A binder for this site on a PIN domain-containing protein from Rothia has to cover a surface made largely of loops, where acidic side chains, amides and exposed backbone lie beside a few leucine and aromatic residues. Polar groups buried there need new partners to make up for the water they lose. All structures and changes in binding described here are computed, not measured.

Target sequence: MVKESTLSDAESVLLDTNILMSKTLRDWILLLTKESDYRFFAPYVSTGIMDEFGYHTRRKDPMIHDAKIEKWKQQILTSCKSLIAGFPVEPVAGFPDINDLHVHAAAQHGGMHALVTDDRKLLDYASTEEAQNIQNYETLSADDFLMQFTEYAHPSLFAEVYLSQESYAHSKGFTETDIPRALERAGAGQFARYLRTAVINSPQFDDYEREFKARSSSN

The starting design is an 87-residue minibinder that meets the target with two helices: MDLLDAILAAIIRALFLIKRVLIKLHYKYARAAEENGDEDAAFMSEILDRQIKQVRPLKFSLGDLRSDISRRRRRSSSSSSRSFDDD

Folding the sequences together gives this model.
């Protein structure tokens, strides 16, 4: 029996540096794409973005070992569909920050369907007529991107990731976790509300938890 | 921005919105087909997948057309007609 009929070309999304710098947002986005077997979205990063990630990580923790930064980079790359590079950076009319032109180049010339970023300047630019006349891709906040995920996927996907993260936290001795609050603090307020109301507080949650425990026991 | 360019920009924006609706519907029917064995939903999901595959390249093709038209008009306004003869 043929199974797994899904969209053959998942929506390609480029993850901006500020998304990767947020452990909460990075983990949820990458876990959701991986847990759904890249059925809905295929995450990408560029060499410029990964270089910025390394630079900003060292600025936040100057005593960090290079080996740890490289380990985090490899974990990100392993979770992404691909690393893209090799596009020329060209001037773009009205673009808000010349230091972000490499992100535009990767999204535009790399053929991305969307850029995921919480950079206010890029989000504001994307709503202008000038941007709409130039860009062949959408620009989405992490929260808006996660809400698109909820439009495509069954709530059980989000329950699986939620239960997985809670189980991991409890195995490490953390007994009082509040995942939706962490998402709110990271800027994903709409998604946090969805997770609380449509998943955690839904009548189906006991079923999701039972199924999760059954799968975990069989392994 | 002239009228033609404005129309093409509006069409590209509409294609973004249409794409999102088609993808949302595709996954809705794909999920129904998987959960309920609904053959009509499986058929709808397959049709929607084909439409999505047509919309994506159309969007990029129209973007290229806009770029070509814009480049041609800049050449025309900044130089004589001879700049087009050798291109």

Introduced into the binder, R31T and E35T give a predicted affinity that is compromised. Binder Arg31, on the first helix, hydrogen-bonds to the backbone of target Tyr152 and rests against His154, which binder Glu35 only grazes. Threonine may be too short to reach, but the variant cannot be placed reliably, and the starting design remains the running best.

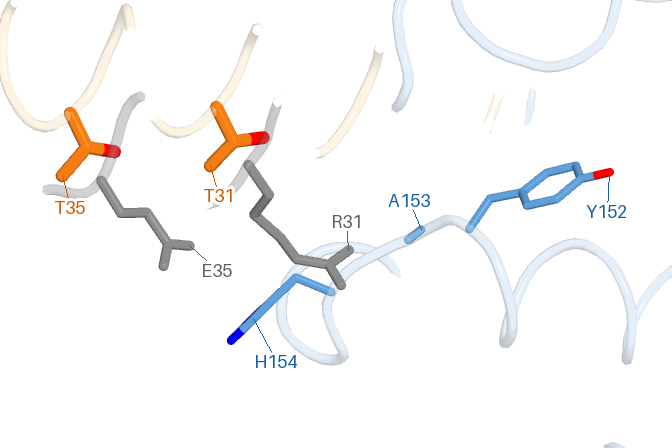
R31T and E35T near target Tyr152 and His154, with old side chains gray, new ones orange and target residues blue. These views use one predicted model apiece and draw its polar contacts as dashes; some don't hold up in repeat predictions, and the text doesn't count them.

The binder bearing I23V, E34S, R56E and F60Y is predicted to engage the target about as tightly as the running best does. Binder Val23 keeps isoleucine's packing against target Leu7 and Tyr152, and positions 34 and 60 stay marginal. On the second helix, Glu56 gives up arginine's links to target Asp9, Glu11 and His113. The contacts do not explain why this costs so little, and the replacements are not kept.

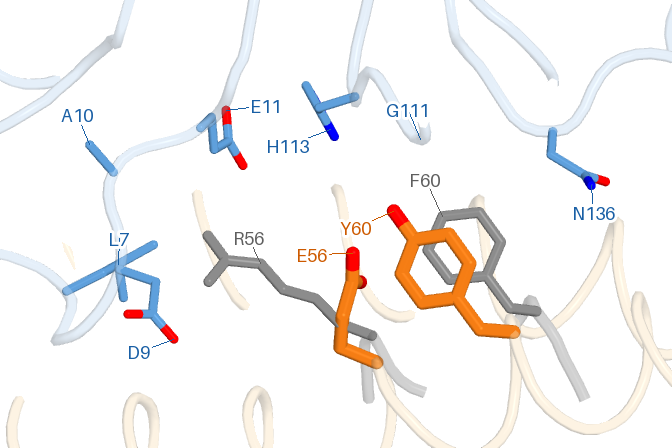
R56E and F60Y with target Asp9, Glu11, Gly111, His113 and Asn136.

Status of D49I, R56H and R66Q: predicted affinity diminished versus the running best. Before replacement, binder Asp49 lies against target Leu7, Arg56 pairs with target Glu11, and Arg66 bonds to the backbone of target Asn133. No dependable pose emerges, and the set is dropped. Since the previous design tolerates losing Arg56, that loss alone is a doubtful explanation.

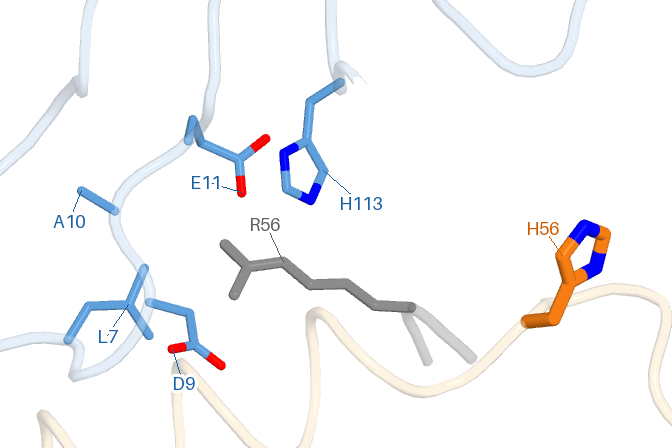
R56H laid onto the earlier design's pose, near target Asp9, Glu11 and His113.

Our model estimates that R31K and R56Q diminish binding, so neither is kept. Lysine retains the charge at binder position 31 but lacks arginine's broad hydrogen-bonding head, which may matter beside target Tyr152 and His154. Glutamine cannot form Arg56's salt bridge. With the pose uncertain, the cause stays open.

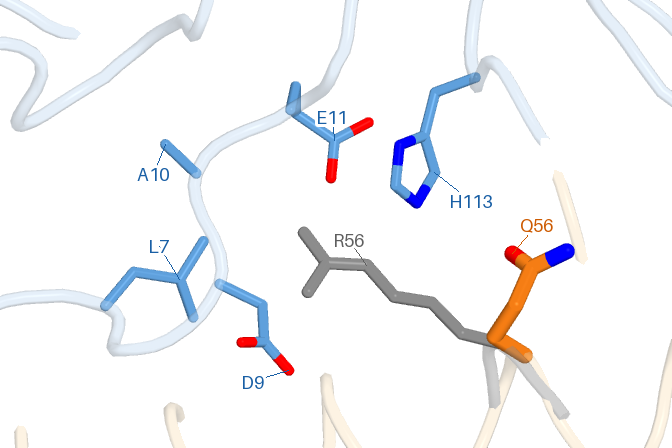
R56Q laid onto the earlier design's pose, near target Asp9, Glu11 and His113.

With A9S and Y27F installed, the design is predicted to prove a superior binder, and it becomes the running best. Binder Ser9 adds a hydrogen bond to target Asn133, which alanine hardly reaches. Binder Phe27 loses tyrosine's bond to the target Arg39 backbone but still sits among Leu7, Arg39, Phe40 and Tyr152. A plain ring may suit this largely nonpolar patch, though either replacement could supply the gain.

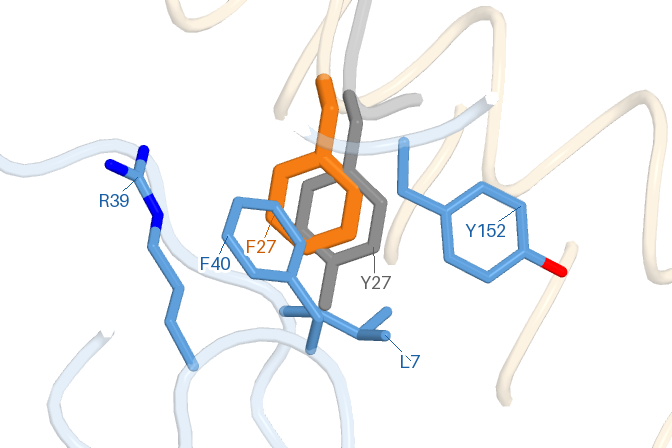
Y27F among target Leu7, Arg39, Phe40 and Tyr152.

Should H26Y and K53L be made, recognition of the target is expected to improve, and both are carried forward. Binder Tyr26 covers target Thr6 and Leu7 as histidine does, but its backbone hydrogen bond goes to Thr6 instead of Leu7. Binder Leu53 trades lysine's bond to target Ser8 for packing, while binder Asp49 picks up a bond to that serine. The pair may fit this loop more snugly.

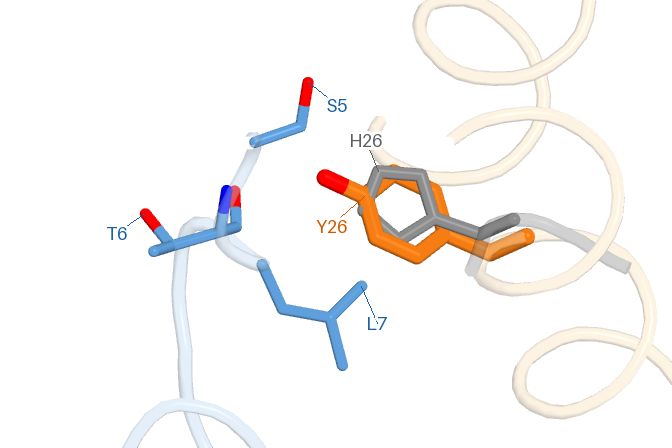
H26Y beside target Ser5, Thr6 and Leu7.

Introduced into the binder, R13Q, F16I and K19R improve the computed affinity and join the running best. Binder Lys19 pairs only with target Glu11, whereas Arg19 bridges Asp9 and Glu11 and hydrogen-bonds to His113. Binder Gln13 and Ile16 loosen their hold on target Gln132 and on Tyr137 and Glu138, respectively. Arginine's ability to serve several partners is therefore the likeliest source of the gain, although it is not isolated.

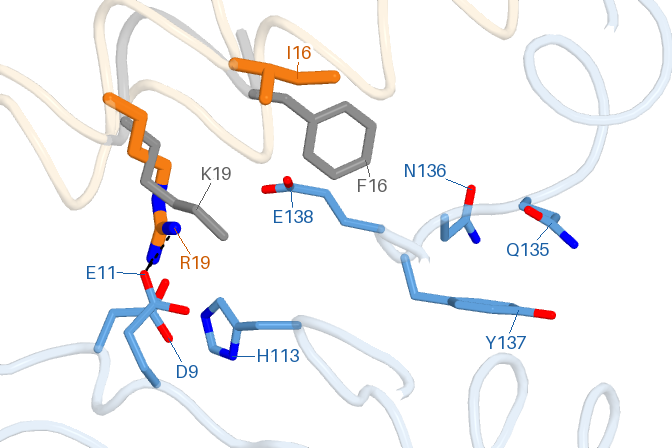
K19R and F16I with target Asp9, Glu11, His113, Tyr137 and Glu138.

The binder bearing A6R, I23V, Q51L and G63I is modelled to engage the target more tightly than the running best does, and takes its place. Binder Ile63 supplies packing against target Asn136 that glycine cannot, and may also steady the second helix. Binder Val23 keeps its contacts with target Leu7 and Tyr152, while positions 6 and 51 make no lasting contact before or after.

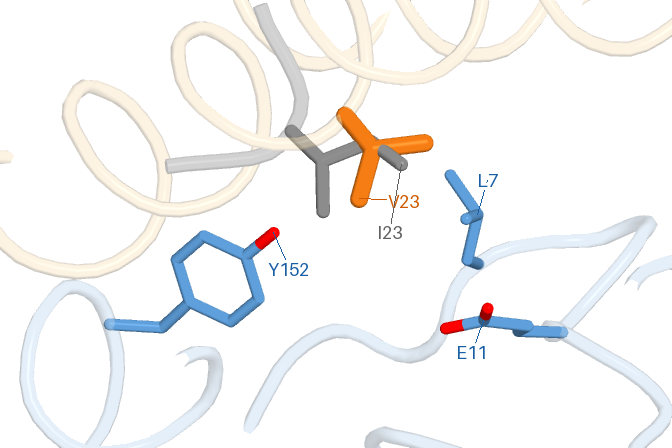
I23V near target Leu7, Glu11 and Tyr152.

Status of R6Y, Q13M, Y26M and R31E: predicted affinity greatly diminished versus the running best. In the running best, binder Gln13 now bonds to the backbone of target Gln132 and Gln135, and Tyr26 to that of Thr6. Methionine side chains can do neither, and binder Glu31 reverses the charge beside target His154. These are possible causes only, as the variant has no reliable pose. It is discarded.

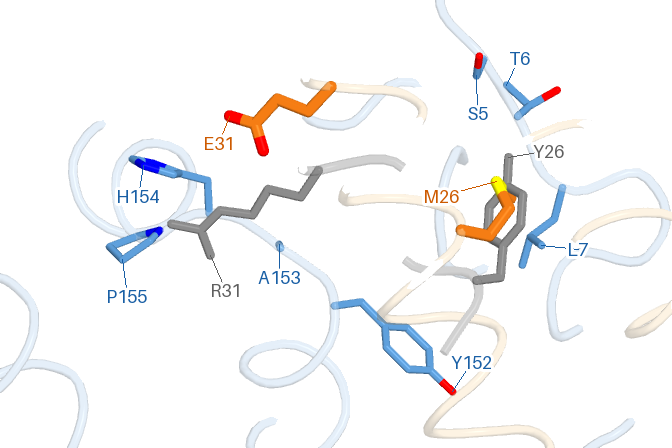
Y26M and R31E with target Thr6, Leu7, Tyr152 and His154.

Our model estimates that R19A and E34D sharply diminish binding, and the running best stands. Binder Ala19 abandons arginine's hydrogen bonds to target His113 and the Asp9 backbone. The shorter binder Asp34 still bonds to target Ser5 but loses glutamate's salt bridge to Arg39. Both losses may contribute.

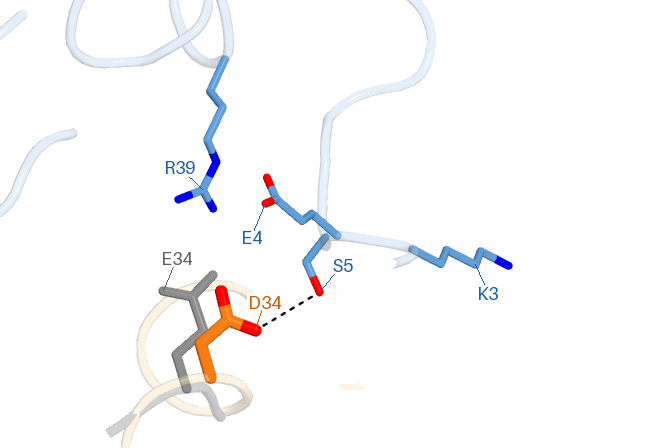
E34D near target Glu4, Ser5 and Arg39.

With L53Q and I63V installed, the design is expected to prove a roughly equivalent binder, and it is not adopted. Binder Gln53 adds a hydrogen bond to its packing on target Ser8, and Val63 still meets target Asn136. Binder Tyr26 loses its bond to target Thr6, so small gains and losses may cancel.

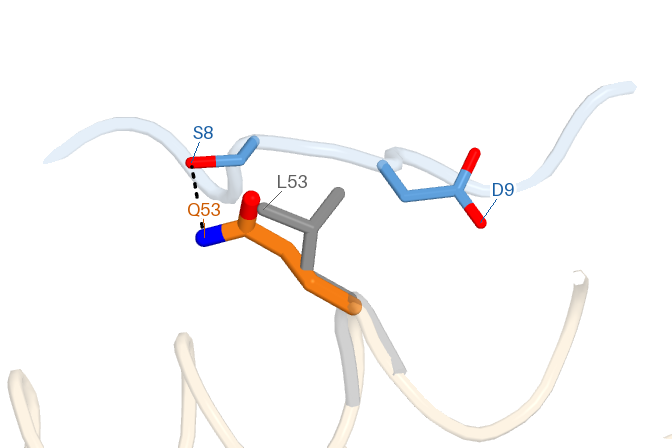
L53Q beside target Ser8 and Asp9.

Should R20K and P57D be made, predicted recognition of the target improves, making this the running best. Binder Lys20 retains arginine's salt bridge to target Glu138 and also packs against it. Neither residue at binder position 57 has a steady target contact, but removing proline may relieve strain in the second helix. Binder Arg19 also gains a salt bridge to target Asp9.

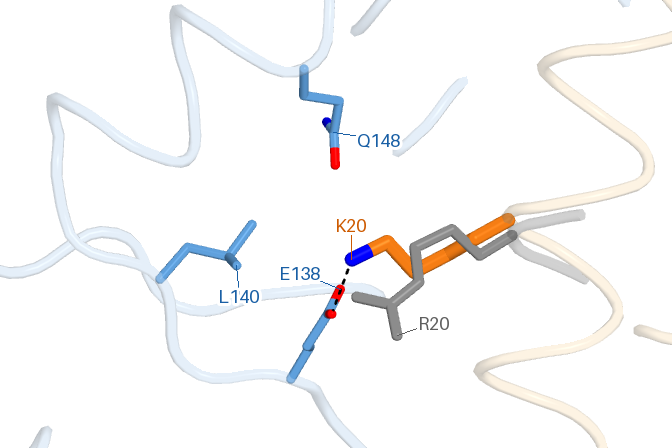
R20K near target Glu138, Leu140 and Gln148.

Introduced into the binder, S9H, K24H, F27Y and K59H leave the predicted affinity severely compromised, and are dropped. Mostly neutral histidine is a poor substitute for binder Lys24, which pairs with target Glu151. It may also miss the backbone bonds from binder Ser9 to target Asn133 and from Lys59 to target Asn136. Binder Tyr27 merely restores the starting residue. No trustworthy pose is available to separate these effects.

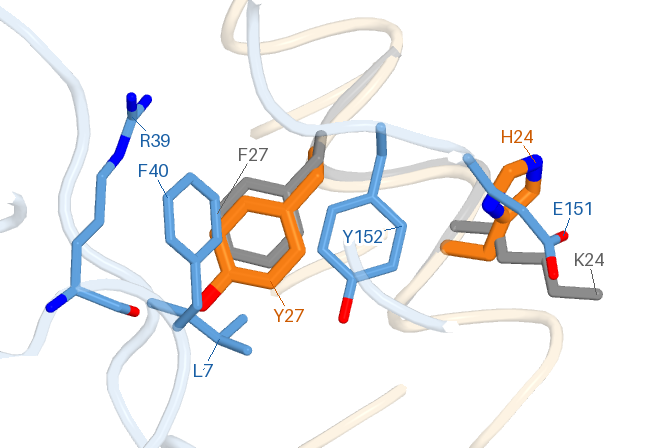
F27Y and K24H laid onto the earlier design's pose, with target Leu7, Phe40, Glu151 and Tyr152.

The binder bearing S9P and K24R is predicted to engage the target about as tightly as the running best does, and is set aside. Binder Arg24 preserves both the salt bridge to target Glu151 and the packing on Tyr152. Binder Pro9 touches target Asn133 without serine's hydrogen bond, suggesting that this bond is dispensable.

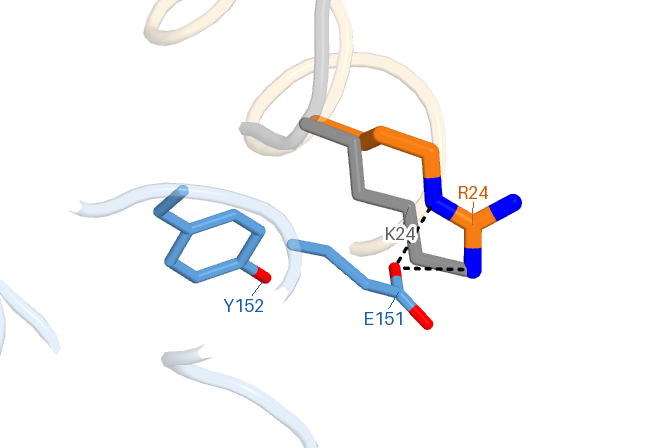
K24R beside target Glu151 and Tyr152.

Status of M1R and V23A: computed affinity about the same as the running best, which stays in place. Binder Arg1 lies against target Asn133 as methionine does. Binder Ala23 touches target Tyr152 instead of Leu7, while binder Ile52 gains contact with Leu7, perhaps compensating for the smaller side chain.

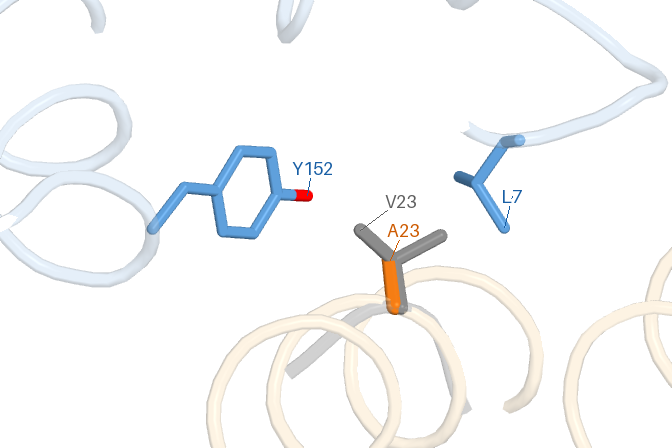
V23A with target Leu7 and Tyr152.

Our model estimates that S9L and R19E greatly diminish binding, and neither is retained. Binder Glu19 loses arginine's links to target Asp9 and His113 and puts a negative charge near Glu11, and the pose shifts. Binder Leu9 keeps only the packing on target Asn133. As proline does the same at little cost, the charge reversal is the likelier cause.

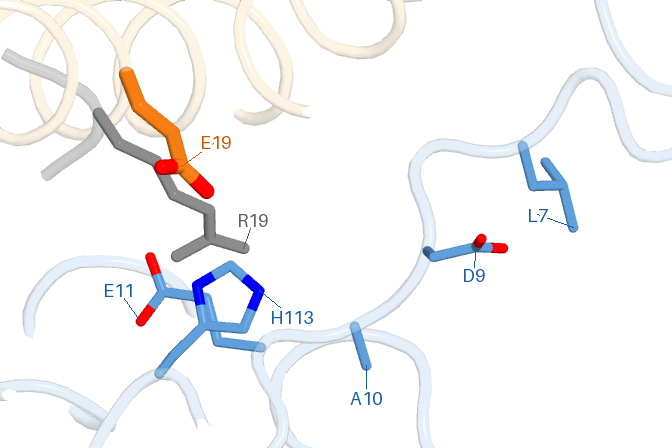
R19E near target Asp9, Glu11 and His113.

With R19S, F27H, L53I and K59R installed, the design is predicted to prove a far inferior binder, and it too is dropped. Its placement is uncertain, but binder Ser19 is probably too short to replace arginine at target Asp9 and His113, and His27 would bring polarity to the patch around target Leu7 and Phe40. The replacements facing target Ser8 and Asn136 are chemically milder.

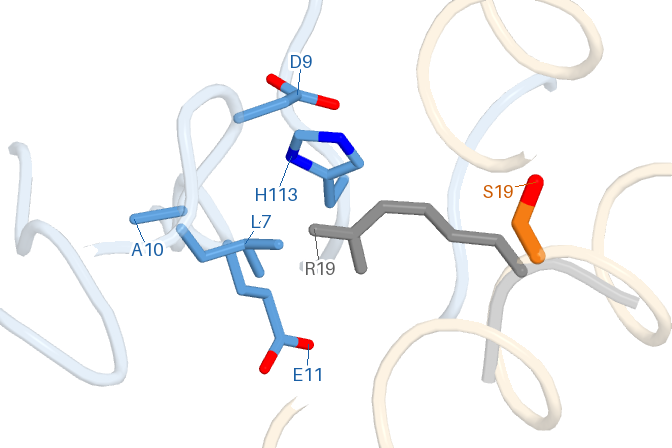
R19S laid onto the earlier design's pose, near target Asp9, Glu11 and His113.

The overall best is the design completed by R20K and P57D. It has a confidently modelled interface and is predicted to bind far better than the start.

Final sequence: MDLLDRILSAIIQALILIRKVLVKLYFKYARAAEENGDEDAAFMSEILDRLILQVRDLKFSLIDLRSDISRRRRRSSSSSSRSFDDD

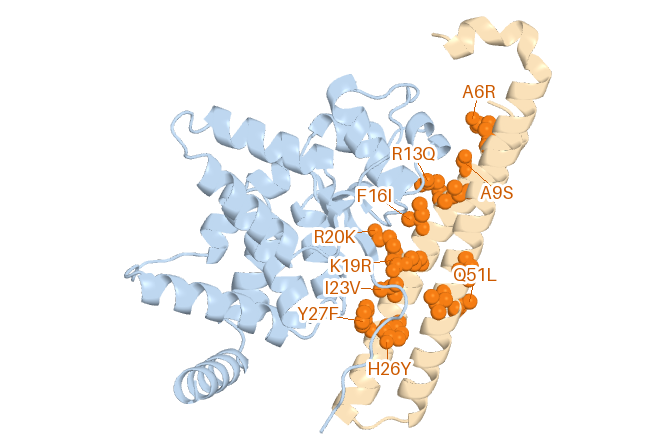
The whole final complex, with the target pale blue, the binder pale orange and side chains that differ from the start as orange spheres.

The predictions favor arginine at binder position 19, facing target Asp9 and His113. Every design that removes it fares far worse, although each carries other replacements. They also favor phenylalanine at binder position 27, among target Leu7, Phe40 and Tyr152, and tyrosine at 26, along the backbone of target Thr6 and Leu7. Positive side chains suit binder positions 20 and 24, opposite target Glu138 and Glu151. Binder Gln13, Arg31, Glu34 and Lys59 appear worth keeping for their polar contacts or reach, on less direct evidence.

Binder position 23 accepts small aliphatic residues, 53 takes leucine or glutamine, and 63 takes isoleucine or valine. The predictions argue against short or acidic residues at 19 and, more tentatively, against histidine at 24 or 27 and proline at 57 within the second helix.